Interviewer: The target is a bacterial TfoX C-terminal domain-containing protein.

Target sequence: METVVGNKKQEIKISELGGIANKMFPGVDLKFFKGAFRLGIRSVLNRSGMKDWGEVAAQPAEIRRKFFHSALEASVPHLHKIGLTEDEAEKLISVLKIRNEKYLKQ

Starting minibinder: DEEEEEEELKELFGSKEMVKVFRNFMREMARILKKALKILRTEDEEGAEEKLDKLFDEFIDAVDKFLKELYKVLKNQ

Nothing here is measured; all structures and effects on binding are computed predictions.

I only have budget for variants that improve binding. Does L33I qualify?

Designer: It doesn't; predicted binding goes down. Leu33, in binder helix 2, rests against target Phe33, while the isoleucine variant has no reliable placement. Branching next to the backbone may fit poorly here. The starting design remains our template.

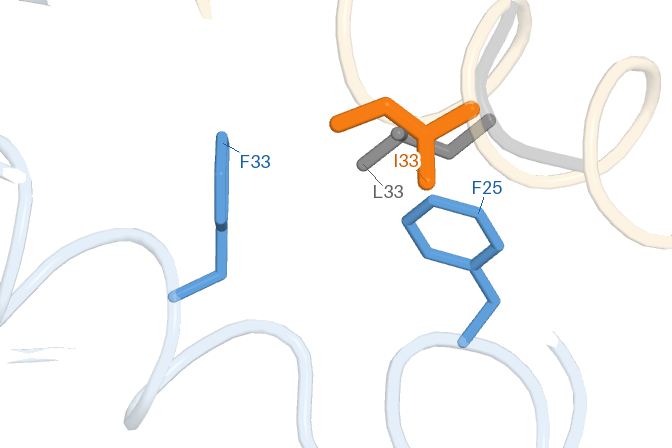
L33I overlaid on the template's pose, with the old side chain gray, the new one orange, and target Phe25 and Phe33 blue. In every panel, a dashed line is a polar contact in that particular model; the text goes by what most predictions agree on, which may be fewer bonds.

Interviewer: Is L33A likely to make the binder stickier?

Designer: Yes, it is predicted to be stickier, and becomes the template. Ala33 meets target Phe25 instead of Phe33. Binder Leu37 gains target Val28, binder Leu40 gains target Gly18, and binder Glu45 hydrogen-bonds to the backbone of target Ile14. The smaller side chain may let the helix settle closer.

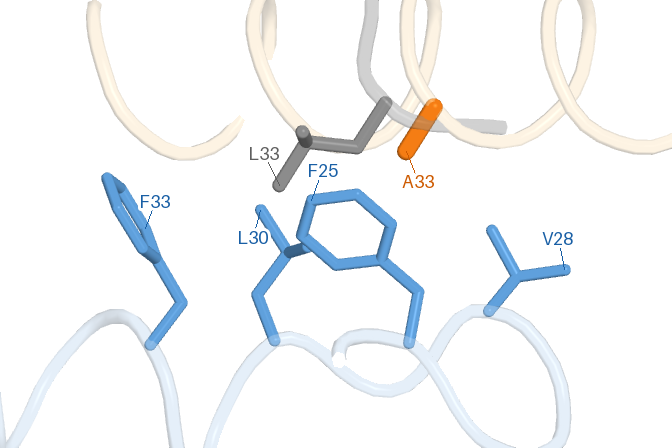
L33A with target Phe25, Val28, Leu30 and Phe33.

Interviewer: Is F25Y harmful or helpful to the complex?

Designer: Very harmful in the prediction. The binder's Phe25, in helix 2, lies against target Phe68; with tyrosine, the complex becomes uncertain. Burying a hydroxyl on this oily surface is probably costly.

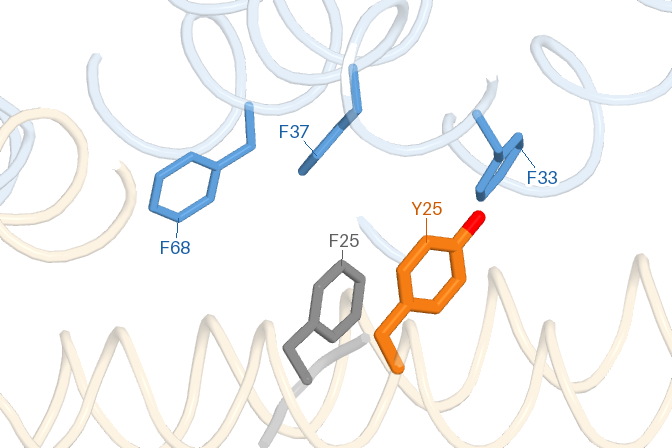
F25Y with target Phe33, Phe37 and Phe68.

Interviewer: What happens when the binder carries F13T, D64E and L70F?

Designer: Predicted binding deteriorates sharply, with no dependable arrangement. In the template, Phe13 of helix 1 covers target Ile41 and Trp53. On binder helix 3, Asp64 forms a salt bridge with target Arg65 and a hydrogen bond with Tyr103, while Leu70 grazes target Trp53 and Ala57. Losing the ring could matter, but no swap is isolated.

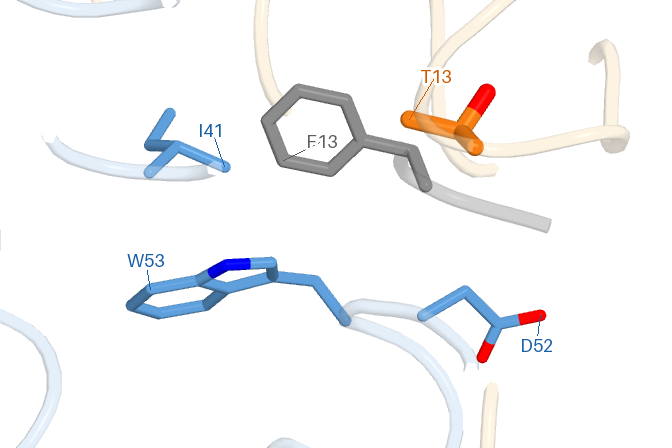
F13T overlaid on the template's pose, with target Ile41, Asp52 and Trp53.

Interviewer: Do M29V, A30L and V63Y weaken or strengthen binding?

Designer: They weaken predicted binding. In binder helix 2, position 29 loses its faint touch on target Leu30, while position 30 keeps that neighbour. In helix 3, Tyr63 retains target Phe68 and adds a hydrogen bond to the Arg64 backbone. Elsewhere, packing is gained at target Leu96 and Ala57 but lost at Val28, Ile14 and Arg65. An extra hydrogen bond need not mean a better interface.

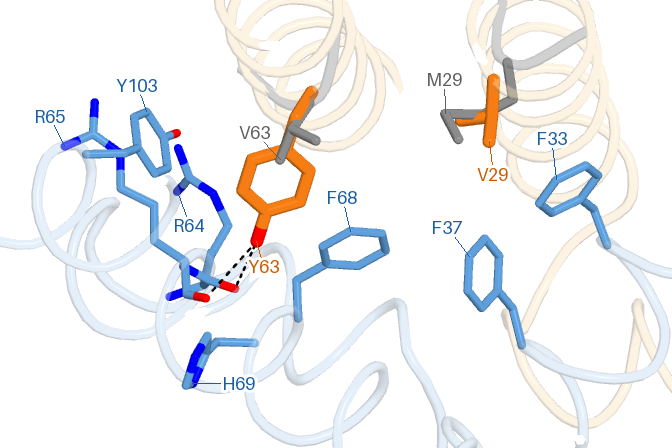
V63Y and M29V with target Phe33, Phe37, Arg64 and Phe68.

Interviewer: My budget covers only improvements. Does F22N qualify?

Designer: It doesn't; modelled binding falls steeply. Phe22 in binder helix 2 sits against target Lys34 and Phe37, and the variant finds no convincing fit. Small, polar asparagine probably cannot replace that broad nonpolar face.

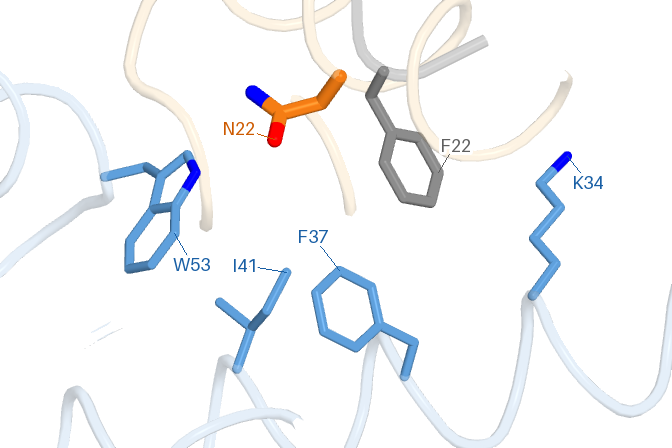
F22N with target Lys34, Phe37, Ile41 and Trp53.

Interviewer: Is F56I likely to make the binder stickier?

Designer: No, it is expected to be less sticky. In binder helix 3, Ile56 keeps the ring's contact with target Arg99 and adds Met1, but binder Leu37 loses target Val28. A flat ring may suit the arginine better than a branched chain does.

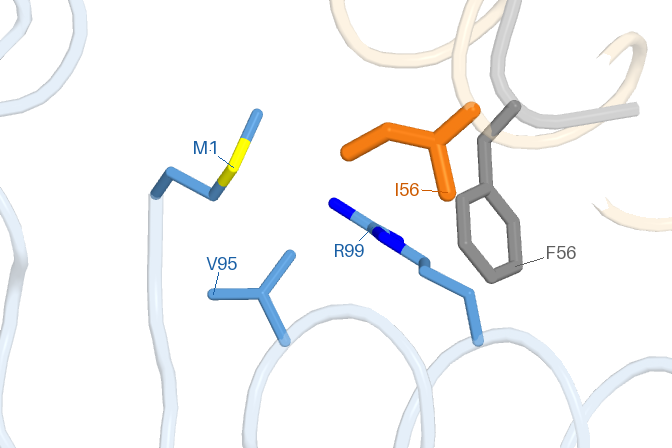
F56I with target Met1, Val95 and Arg99.

Interviewer: Are M29I, L40F and E49R harmful or helpful?

Designer: Very harmful, by prediction, leaving the binder's placement unresolved. In the template's helix 2, Met29 brushes target Leu30, and Leu40 nestles against target Ile14, Leu17 and Gly18. Glu49 in helix 3 meets target Met1. Crowding at 40 is plausible, but the branching at 29 or charge reversal at 49 could contribute.

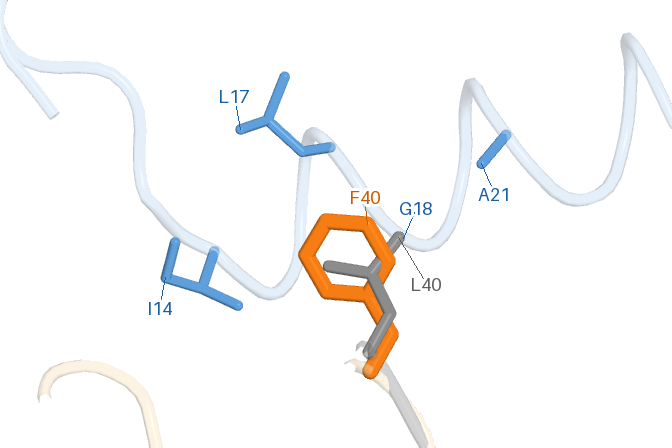
L40F overlaid on the template's pose, with target Ile14, Leu17, Gly18 and Ala21.

Interviewer: What happens to binding with I60F?

Designer: Predicted binding improves greatly, making this the new template. Ile60 in binder helix 3 reaches only target Tyr103, whereas phenylalanine also reaches His69, Arg99 and Asn100. The larger ring seems to fill unused space. Binder Phe56 also gains target Val95, and binder Asp61 hydrogen-bonds to target Tyr103.

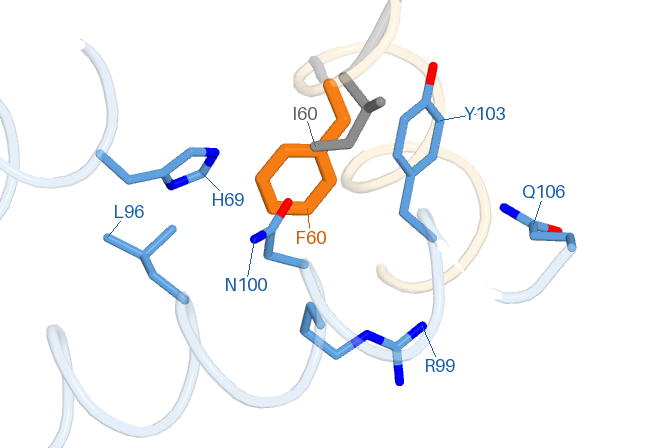
I60F with target His69, Arg99, Asn100 and Tyr103.

Interviewer: Do E5Q, F66M and L67K weaken or strengthen binding?

Designer: They weaken it greatly in the prediction, and no trustworthy complex emerges. In the template, Glu5 of helix 1 pairs with target Lys34. In helix 3, Phe66 and Leu67 share target Phe68, and Leu67 also meets target Arg64 and Arg65. Lysine beside those arginines may be repelled, though a salt bridge and a ring disappear too.

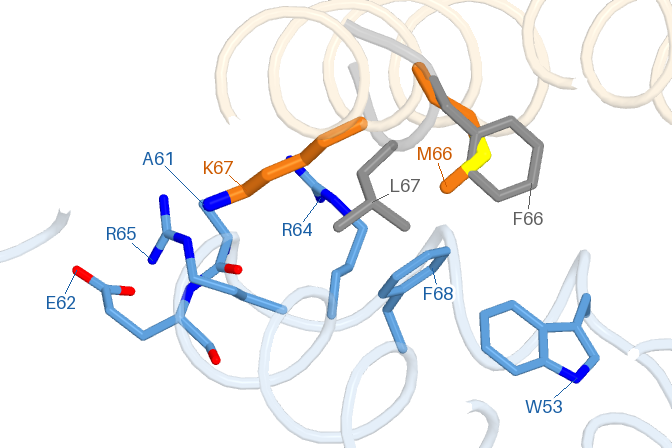
L67K and F66M overlaid on the template's pose, with target Arg64, Arg65 and Phe68.

Interviewer: If I can pay only for better binding, does A33T qualify?

Designer: It doesn't; computed binding drops a long way. Binder position 33 trades target Phe25 for Val28 and Phe32, and the binder shifts. Despite new polar links to target Arg99, binder Leu12 loses target Ile41 and Arg42. Like isoleucine, threonine branches next to the backbone, which this spot seems to tolerate poorly.

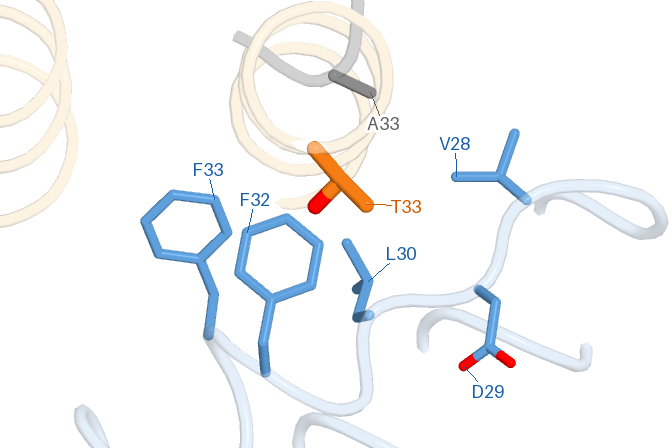
A33T, with the old binder overlaid on the new pose, near target Val28, Phe32 and Phe33.

Interviewer: Is L74A likely to make the binder stickier?

Designer: No, predicted binding is about unchanged, so the template keeps Leu74. Near the end of helix 3, leucine touches target Ala57 and Ala58, while alanine keeps only Ala57. This edge contact apparently contributes little.

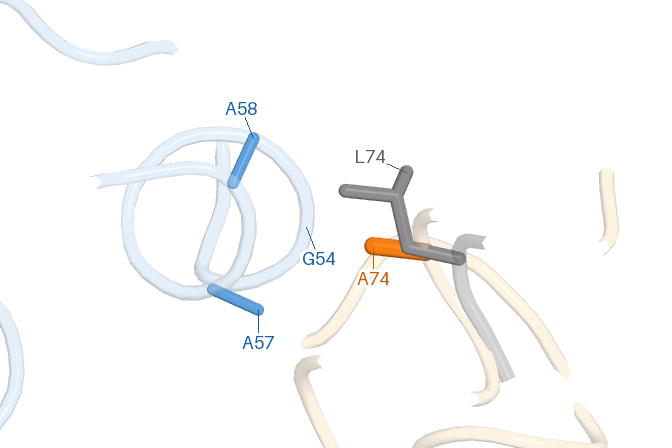
L74A with target Gly54, Ala57 and Ala58.

Interviewer: Are A30H, K34M and K51L harmful or helpful?

Designer: They are predicted to be very harmful. In binder helix 2, position 30 still meets target Leu30, but 34 lets go of target Val28. Position 51 in helix 3 has no lasting contact either way. Binder Leu37 loses target Asn22, and binder Asp61 loses its bond to target Tyr103. Bulk at 30 might displace the helix, but the swaps can't be separated.

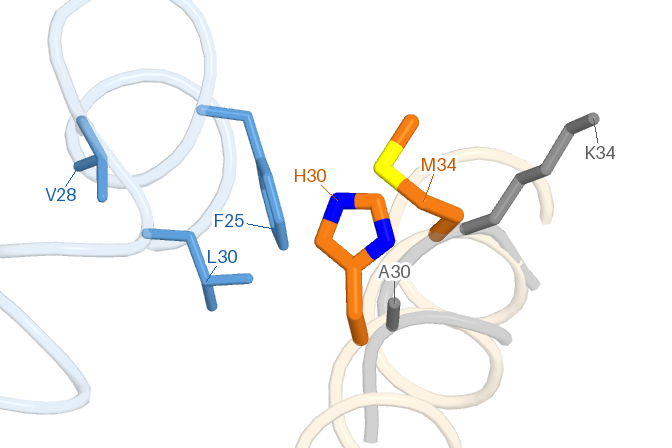
A30H and K34M with target Phe25, Val28 and Leu30.

Interviewer: What happens when the binder carries F56M?

Designer: Modelled binding deteriorates severely. Binder Phe56 now touches target Met1, Val95 and Arg99, and methionine keeps only Arg99. Some contacts appear elsewhere, but packing is lost at target Ile14 and Ala21. Together with F56I, this suggests the ring's shape matters beyond its oiliness.

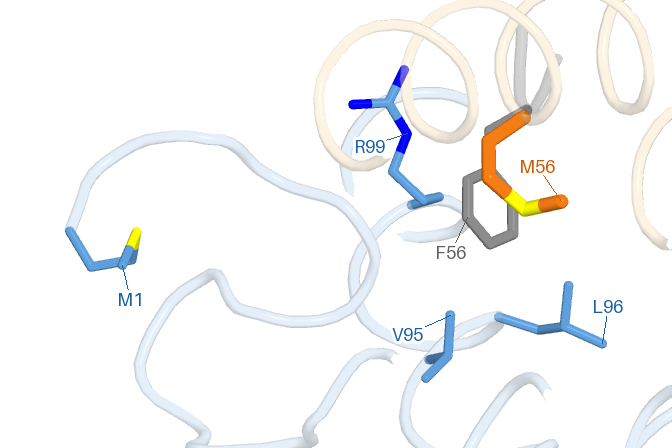
F56M with target Met1, Val95, Leu96 and Arg99.

Interviewer: Does L70V weaken or strengthen binding?

Designer: It greatly weakens predicted binding, leaving the docking uncertain. Leu70 in binder helix 3 only skims target Trp53 and Ala57, so the contacts don't explain this. Valine may destabilize the helix or the binder's own core.

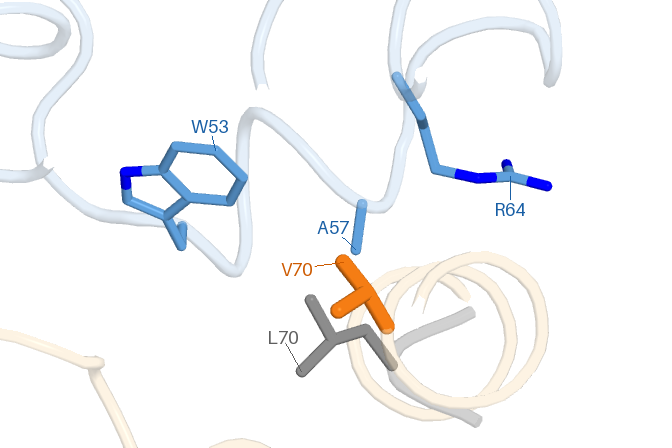
L70V overlaid on the template's pose, with target Trp53, Ala57 and Arg64.

Interviewer: Do E8D, K38A and D57E qualify for my budget?

Designer: They do; predicted binding goes up, and all three enter the template. In binder helix 1, Asp8 keeps the salt bridges to target Arg38 and Arg42. In helix 3, Glu57 keeps the hydrogen bond to target Gln106. Binder position 38, in helix 2, has no stable target contact before or after. These contacts don't explain the gain, and no single swap earns the credit.

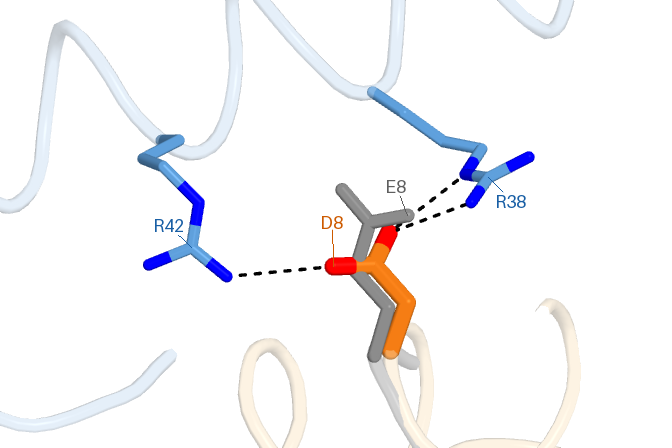
E8D with target Arg38 and Arg42.

Interviewer: Which design is best overall?

Designer: The one carrying E8D, L33A, K38A, D57E and I60F. It is predicted to bind far better than the start, with a confidently modelled interface.

Final sequence: DEEEEEEDLKELFGSKEMVKVFRNFMREMARIAKKALAILRTEDEEGAEEKLDKLFEEFFDAVDKFLKELYKVLKNQ

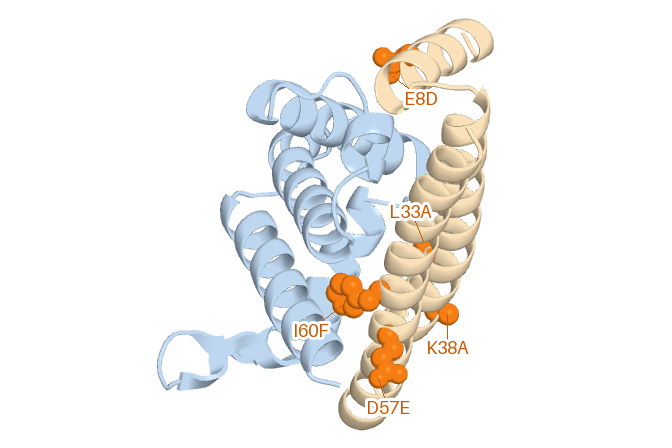
The final complex, with the target pale blue, the binder pale orange and side chains that differ from the start as orange spheres.

Interviewer: What does this target want from a binder?

Designer: The predictions favor a broad nonpolar face rich in phenylalanine. That means binder Phe22 against target Lys34 and Phe37, binder Phe25 against target Phe68, and binder Phe56 and Phe60 around target Arg99, with Phe60 extending to His69 and Tyr103. They favor a small alanine at binder position 33 and leucine at 70, while 74 tolerates trimming.

The best model also places binder acids at 5, 8, 11, 53 and 64 opposite target lysines and arginines, and keeps binder Leu12, Phe13, Leu40, Phe66 and Leu67 packed, though their individual worth isn't established. The predictions argue against branching near the backbone at binder positions 33 and 70, polar groups at 22 and 25, and removing the ring at 56.